Q: The target is the Schizosaccharomyces pombe AF-9 homolog, Yaf9: MAPNTRVSKCQISRPILVGNDAKPLTKEEKEKAPTDHTHTWRIFVEGVDGEDISKWVRKVVFKLHDTYNNPTRTIESPPFEVIETGWGEFDIMVRIFFAPEAHEKALTFYHHLKLHPYGPRMEEMKASGGLVESVQYEEIVFNEPFEYTYKLLSQNPIGDGHGLAVESEPDHPFSQQLEQDEADKLDFAIQEVKKTIEMYKQQVQSLQGQKSSTPVE
The starting antibody Fv is: VH: QVQLVQSGAEVKKPGASVKVSCKASGYTFTSYYMNWVRQAPGQGLEWIGVINPSRGSTWLDQKFKDRVTITVDKSTSTAYMELSSLRSEDTAVYYCAREGYVQKSGGDYFDYWGQGTLVTVSS VL: EIVLTQSPATLSLSPGERATLSCRASQSVEYSGYSYMNWFQQKPGQPPKLLIHDASNRATGVPSRFSGSGSGTDFTLTISSLEPEDFAVYFCQQYSDWPYTFGGGTKVEIK

Predicted structure:
Amino acid sequence: MAPNTRVSKCQISRPILVGNDAKPLTKEEKEKAPTDHTHTWRIFVEGVDGEDISKWVRKVVFKLHDTYNNPTRTIESPPFEVIETGWGEFDIMVRIFFAPEAHEKALTFYHHLKLHPYGPRMEEMKASGGLVESVQYEEIVFNEPFEYTYKLLSQNPIGDGHGLAVESEPDHPFSQQLEQDEADKLDFAIQEVKKTIEMYKQQVQSLQGQKSSTPVE
Amino acid sequence: QVQLVQSGAEVKKPGASVKVSCKASGYTFTSYYMNWVRQAPGQGLEWIGVINPSRGSTWLDQKFKDRVTITVDKSTSTAYMELSSLRSEDTAVYYCAREGYVQKSGGDYFDYWGQGTLVTVSS
Amino acid sequence: EIVLTQSPATLSLSPGERATLSCRASQSVEYSGYSYMNWFQQKPGQPPKLLIHDASNRATGVPSRFSGSGSGTDFTLTISSLEPEDFAVYFCQQYSDWPYTFGGGTKVEIK
Repeated sequence: MAPNTRVSKCQISRPILVGNDAKPLTKEEKEKAPTDHTHTWRIFVEGVDGEDISKWVRKVVFKLHDTYNNPTRTIESPPFEVIETGWGEFDIMVRIFFAPEAHEKALTFYHHLKLHPYGPRMEEMKASGGLVESVQYEEIVFNEPFEYTYKLLSQNPIGDGHGLAVESEPDHPFSQQLEQDEADKLDFAIQEVKKTIEMYKQQVQSLQGQKSSTPVE
Repeated sequence: QVQLVQSGAEVKKPGASVKVSCKASGYTFTSYYMNWVRQAPGQGLEWIGVINPSRGSTWLDQKFKDRVTITVDKSTSTAYMELSSLRSEDTAVYYCAREGYVQKSGGDYFDYWGQGTLVTVSS
Repeated sequence: EIVLTQSPATLSLSPGERATLSCRASQSVEYSGYSYMNWFQQKPGQPPKLLIHDASNRATGVPSRFSGSGSGTDFTLTISSLEPEDFAVYFCQQYSDWPYTFGGGTKVEIK
């Protein structure tokens, strides 16, 4: 198989968080903000449990409401976030771009910015003085990735079996049939992939241990 | 086979609202974005907005901001677009269109379209 | 908002002739070597049908006489030899930035 070919019948995934937090401006902050702004907020893309996604995410573009200066915000290094003030809730396009070597098109998420307490945790948010979080857990799925992406992700495994490569049907990515078939095979395939991931972890840790044993300043 | 079947034609008076449905079949409804696009008679295509059916999150063209609501019913695999405060210039055929997978895979383009729903706004 | 300008508005040709349709974007729709530009065919009373995605890739089932090219702001749809079923309206569409926008269309009609 040529080095830069896609891995057939393979899906590998990575969890991410896409979301926002917000709080009301304090009295002092309101005096420094535009008159009609009521909240500060932060839109972000980040890894689960502090995982560093910058190894496979090249940049994130946040498209804000047109009333913001330079509403297309491009973030090329972590943290992948935008911090602003405002008064209204609106939809934000979040577009995630991968390394050119991955040969993958950007992936788009849509996020509704939440500033006001809502949902099952509404009373907790009110009690906290209006601290609001609206965060979605998403899994980015690489369907038949190039060998570059497969090796990169296999060398950087995550959590308890999340993001493991699984067999897929190349012509039916994420069909209802595919989800059923892969669910039935998942327990069996997890053991084989965990073995491969542990081997790569040991190889990577051995090499990185030589570099990491000397503190870098 | 992937199908998007829309509700029937509607005639409305100015100031009324219309709710168009789009029932999906032949694929996992929550795995693909659903878009709404309209076409006035003899005119080009105009994008209205998009919904992630699994999350319910949306993005709407600002031209429609306070007049359009896009929703889904996951239990029936049906998307809805409601347009309020109708004007004569809202007379158009309204289409639903499936976009690329909500998680990474395949393309980000409108590969399957509903048959269209004619909405006529006349006094 | 990205404006797409298609030309010509109407192209009157006979079967067997080559059709060349142009689409120009008001700003680049290209990022990292990918062009976020699609082409659609629409016949009367029918929804649009995807022909070309990402500037140059034919959609499934689209005949090889259809090809797309271009980058940045200038894009072309070519029909190498018109068949009777190719007389329709053709739209370009960008998805580089919100809102997604369409060109005004080029009507290819029989001479």
Where do they meet?

A: All structures and binding outcomes here are computed predictions, not assay results. The site is mostly strands, around target Lys63, Arg95, Tyr110 and Val141, plus a loop carrying target His103, Glu104 and Lys105. Numbering is sequential along each chain, and antibody residues are marked heavy or light.

Q: Are heavy Glu99 to Ser, Lys104 to Arg and Ser105 to Thr likely to reinforce the interaction?

A: No, it is likely left as is, so the start remains the incumbent, the design to beat. Heavy Thr105 gains hydrogen bonds to target Glu104 and the Val141 backbone, but the pose shifts and light Tyr95 and Trp98 each lose one, perhaps offsetting that.

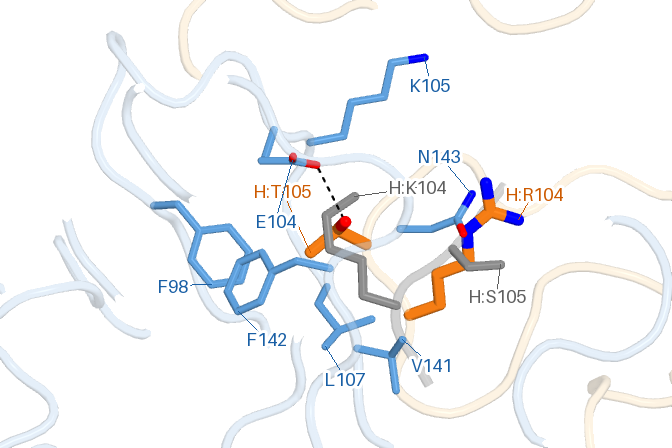
Heavy Ser105 to Thr and Lys104 to Arg, old side chains gray and new orange, with target Glu104, Val141 and Asn143 in blue. The close-ups each come from a single predicted structure, whose polar contacts are dashed; the description keeps to bonds found in a majority of the models.

Q: What is your verdict on heavy Val50 to Asn and Thr58 to Asn, with light Tyr34 to Leu and Asp97 to Gln?

A: Unfavourable; predicted binding goes down. The antibody adopts a different pose, giving up heavy Val50's contact with target Tyr110 and light Asp97's salt bridge to target Lys63, which neutral glutamine cannot form.

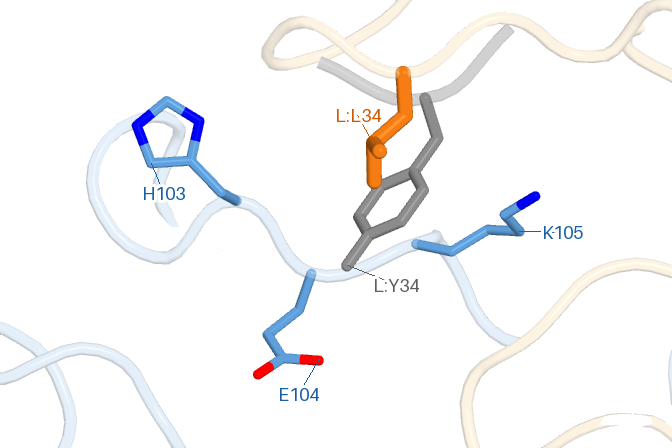
Light Tyr34 to Leu with target His103, Glu104 and Lys105.

Q: How would you classify heavy Glu99 to Ser, Lys104 to Arg and Ser105 to Thr, plus light Ser96 to Tyr?

A: Predicted binding is slightly increased, making this the incumbent. Heavy Gln103 and Thr105 both pair with the backbone of target Val141. Only light Tyr96 distinguishes this from the first candidate, yet it keeps serine's backbone bond to target Arg95, so its own contacts explain little.

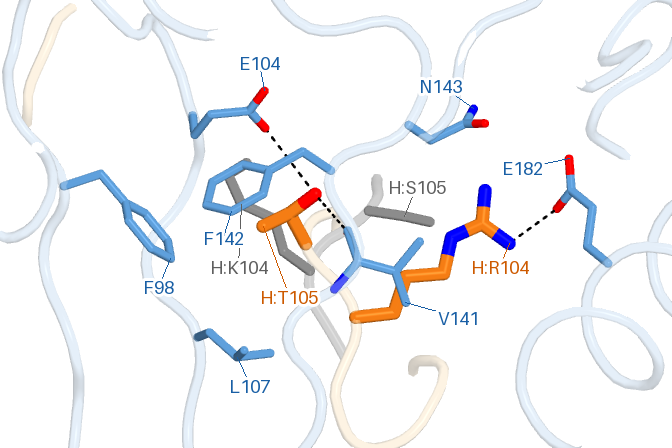
Heavy Lys104 to Arg and Ser105 to Thr with target Phe98, Val141 and Phe142.

Q: Does heavy Gly26 to Phe, with light Tyr34 to Arg and Tyr100 to Glu, impair binding?

A: Yes, predicted binding is severely impaired, and no reliable pose emerges. In the incumbent, light Tyr34 lies against target His103 through Lys105, and light Tyr100 hydrogen-bonds to target Arg95. Losing either could matter.

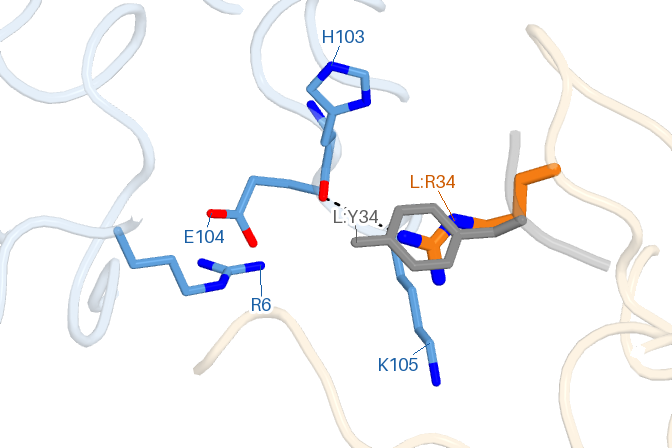
Light Tyr34 to Arg with target Arg6, His103 and Lys105.

Q: Do heavy Tyr33 to Ile and Gln103 to Tyr push affinity up or down?

A: Far down, in the prediction, with no dependable placement. Isoleucine lacks the hydroxyl and ring with which heavy Tyr33 engages target Thr108 and Tyr110, though replacing heavy Gln103 might also disturb its pairing with target Val141.

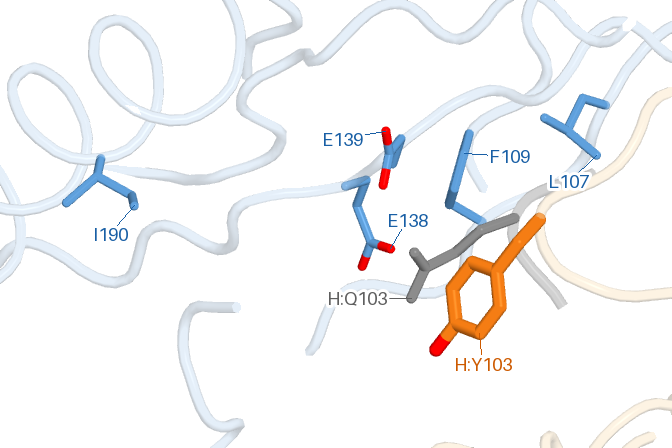
Heavy Gln103 to Tyr with target Phe109, Glu138 and Glu139.

Q: Is the interaction likely to be reinforced by heavy Ser99 to Asp and Gly100 to Ser, with light Tyr96 to Ser?

A: Yes, likely reinforced, and this becomes the incumbent. Neither heavy position holds a target contact, and light Ser96 retains the backbone bond. The benefit may be indirect: a shifted pose brings heavy Thr105 against target Glu104, and heavy Tyr109 against target Lys105.

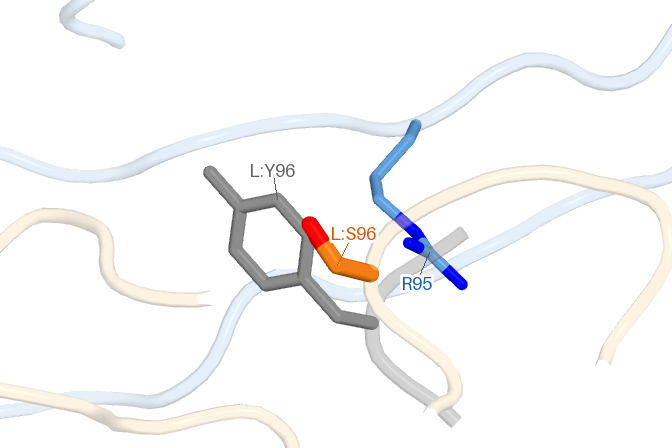
Light Tyr96 to Ser with target Arg95.

Q: What verdict would you give light Ser32 to Asn?

A: Neutral; modelled binding is flat and the incumbent stays. Asparagine rests on target Pro100, which serine only grazes, without evident benefit.

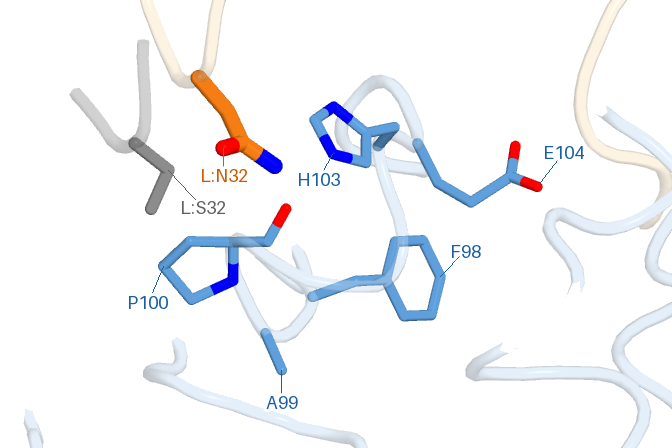
Light Ser32 to Asn with target Phe98 and Pro100.

Q: Is binding increased, decreased or unchanged by heavy Arg104 to Thr?

A: Unchanged in the prediction, so it is not kept. Contact with target Val141 loosens, suggesting that the long, positive side chain is dispensable.

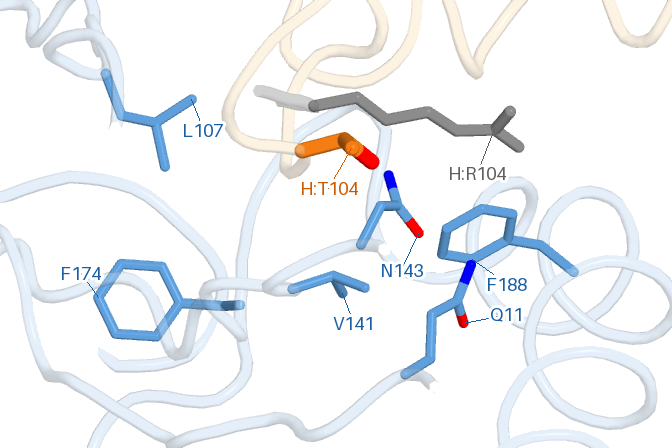
Heavy Arg104 to Thr with target Leu107, Val141 and Asn143.

Q: Do heavy Gln62 to Arg, Val102 to Thr and Thr105 to Val impair binding?

A: Yes, computed binding is impaired. Heavy position 62 loses its hydrogen bond to target His65, and heavy 105 its bond to target Glu104. Heavy Tyr33, Val50 and Ser57 also lose contacts at target Thr108 and Tyr110. No single substitution can be blamed.

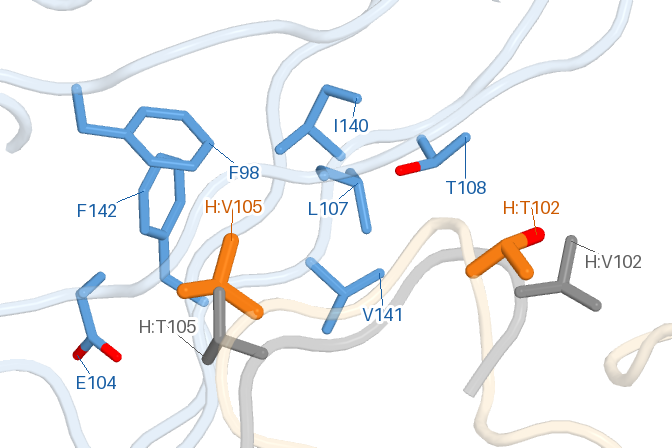
Heavy Thr105 to Val and Val102 to Thr with target Phe98, Glu104 and Thr108.

Q: Which way does affinity move with heavy Ser100 to Glu, Gln103 to Ile, Arg104 to Thr and Thr105 to Val?

A: Up, as modelled, giving a new incumbent. Heavy Glu100 forms a salt bridge with target Lys105, where serine has no lasting contact. Heavy Val105 gives up threonine's bond to target Glu104, but plausibly suits the nonpolar target Phe98, Leu107 and Phe142. Backbone pairing with target Val141 survives.

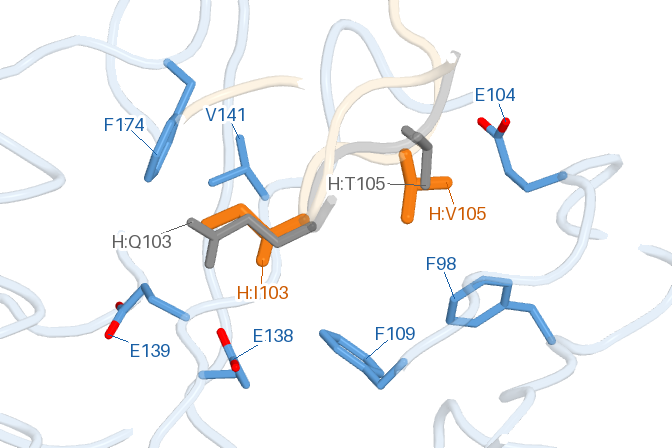
Heavy Thr105 to Val and Gln103 to Ile with target Phe98, Glu139 and Val141.

Q: Are heavy Gln62 to Arg, Asp99 to Gly and Gly107 to Ser, with light Ser32 to Asn and Gly33 to Asp, likely to reinforce the interaction?

A: Yes, likely reinforced, and all carry forward. Heavy Arg62 turns a glancing contact with target Asp66 into a salt bridge, and light Asn32 bonds to the backbone of target Phe98. Both substitutions appear in earlier candidates that bring no gain, so credit stays with the group.

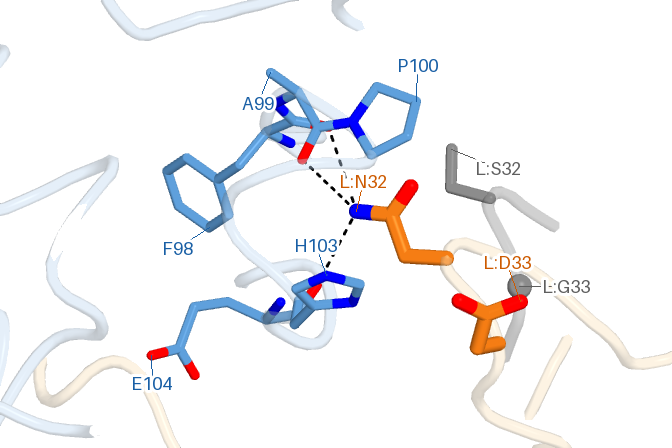
Light Ser32 to Asn and Gly33 to Asp with target Phe98 and His103.

Q: How do you judge light Asp33 to Gln and Ser96 to Tyr?

A: Unfavourable; expected binding goes down. Light Gln33 reaches target Met1 and light Tyr96 keeps the backbone bond, but light Tyr31, Tyr36 and Trp98 lose contacts. The larger side chains may unsettle their neighbours in this setting.

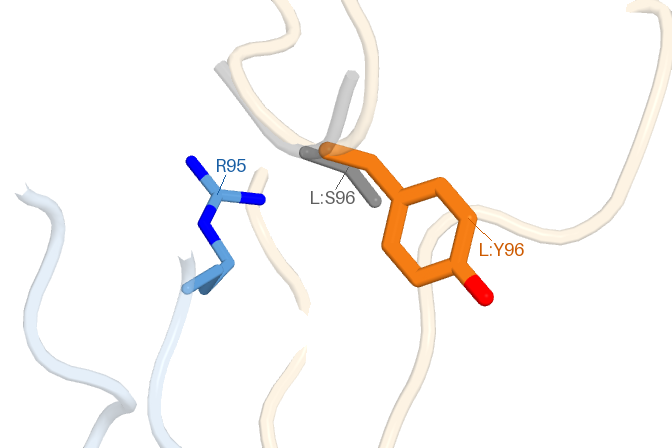
Light Ser96 to Tyr with target Arg95.

Q: Classify the effect of heavy Ser54 to Arg and Thr104 to Met, with light Tyr34 to Leu.

A: Predicted binding is unchanged, and the incumbent stands. Heavy Arg54 gains a salt bridge to target Glu138, and heavy Met104 meets target Phe174 and Leu178. Light Leu34, however, drops tyrosine's contacts with target His103 and Lys105, possibly cancelling those gains.

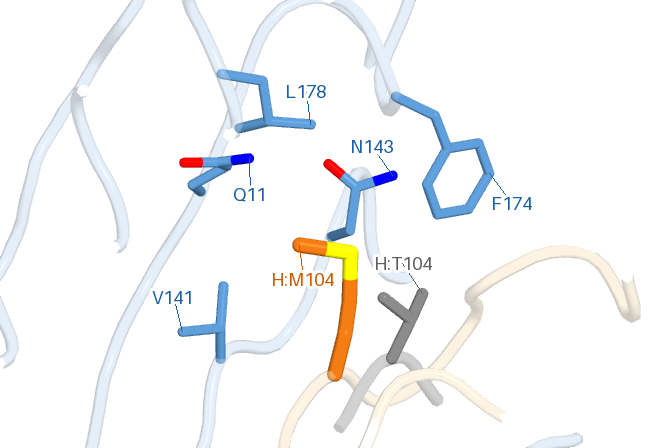
Heavy Thr104 to Met with target Asn143, Phe174 and Leu178.

Q: Does heavy Val102 to Thr, with light Met37 to Leu and Asn38 to Ala, impair binding?

A: No; modelled binding is left intact, though the incumbent remains. Heavy position 102 only brushes target Leu107 through Phe109 either way, and neither light position engages the target.

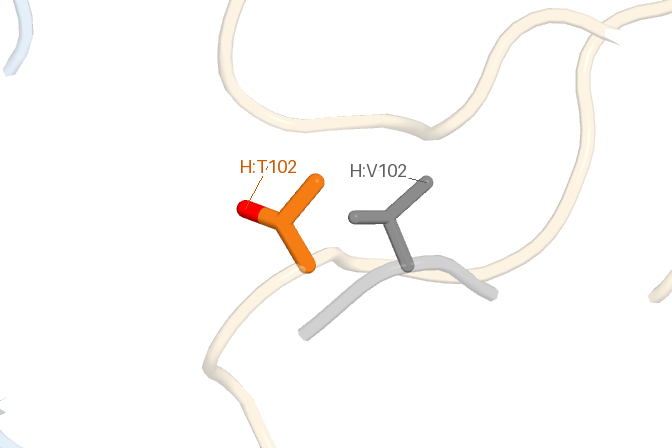
Heavy Val102 to Thr, with no target residue close enough to draw.

Q: Do heavy Val102 to Thr, Tyr109 to Leu and Tyr112 to Ile, with light Asn32 to Gln, push affinity up or down?

A: Slightly up, by prediction, so this candidate takes over. Light Gln32 trades the bond to target Phe98 for contact with target Pro100. The substituted heavy residues make little or no contact, but may help heavy Ile103 and Thr104 settle against target Glu139 and Val141.

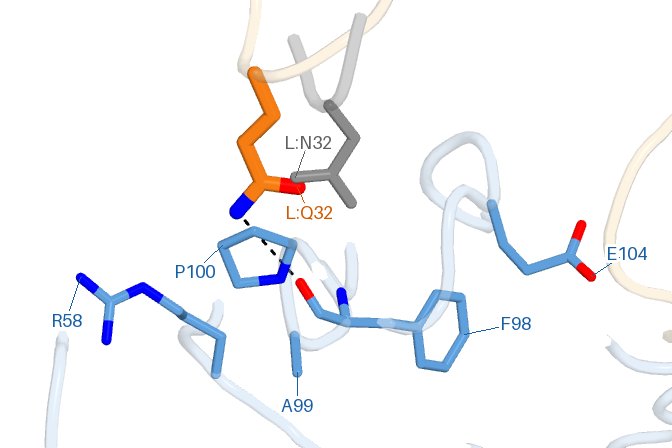
Light Asn32 to Gln with target Phe98 and Pro100.

Q: What about heavy Val50 to Ile, Trp59 to Val and Tyr101 to Val: is the interaction likely reinforced?

A: No, likely undermined, and badly. Heavy Ile50 loses valine's contact with target Tyr110, while heavy Val59, lacking tryptophan's broad ring, no longer reaches target Met93. Heavy Tyr33 and Ser57 also lose contacts with target Tyr110, suggesting that this cluster depends on a close fit.

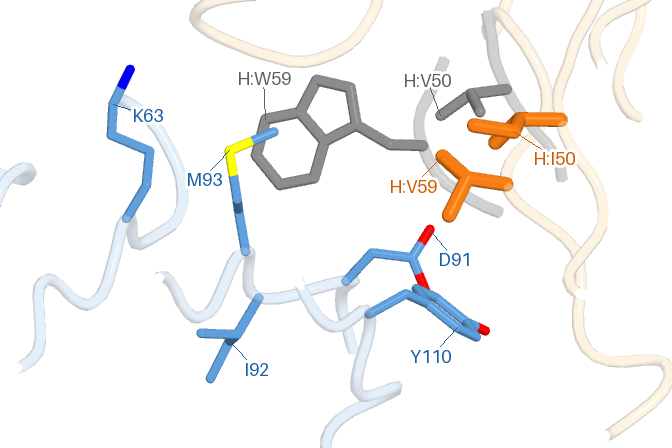
Heavy Trp59 to Val and Val50 to Ile with target Asp91, Met93 and Tyr110.

Q: Which design comes out best?

A: The incumbent carrying light Gln32, which has a confidently modelled interface and is predicted to bind far better than the start: VH: QVQLVQSGAEVKKPGASVKVSCKASGYTFTSYYMNWVRQAPGQGLEWIGVINPSRGSTWLDRKFKDRVTITVDKSTSTAYMELSSLRSEDTAVYYCARGEYTITVGSDLFDIWGQGTLVTVSS VL: EIVLTQSPATLSLSPGERATLSCRASQSVEYQDYSYMNWFQQKPGQPPKLLIHDASNRATGVPSRFSGSGSGTDFTLTISSLEPEDFAVYFCQQYSDWPYTFGGGTKVEIK

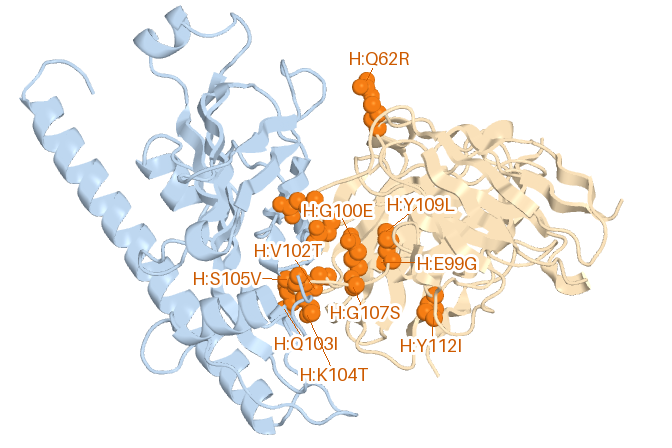
The whole final complex, target pale blue and binder pale orange, with side chains that differ from the start as orange spheres.

Q: What does this target want from a binder?

A: The predictions favour aromatic heavy Tyr33 and Trp59, compact heavy Val50 and aromatic light Trp98 around target Tyr110. They also favour backbone pairing with target Val141 through heavy 103 and 105, where nonpolar isoleucine and valine fit; heavy 104 tolerates varied side chains.

Light Tyr34 covers the target loop from His103 to Lys105. Complementary charges surround these contacts: heavy Arg55 and Arg62 meet target Glu138 and Asp66, while light Asp54 and Asp97 meet target Lys105 and Lys63.

The predictions argue against shrinking the heavy-chain aromatics around target Tyr110 or replacing light Tyr34, although those warnings come from grouped substitutions. An added contact at the rim is not necessarily a gain, especially when established contacts slip.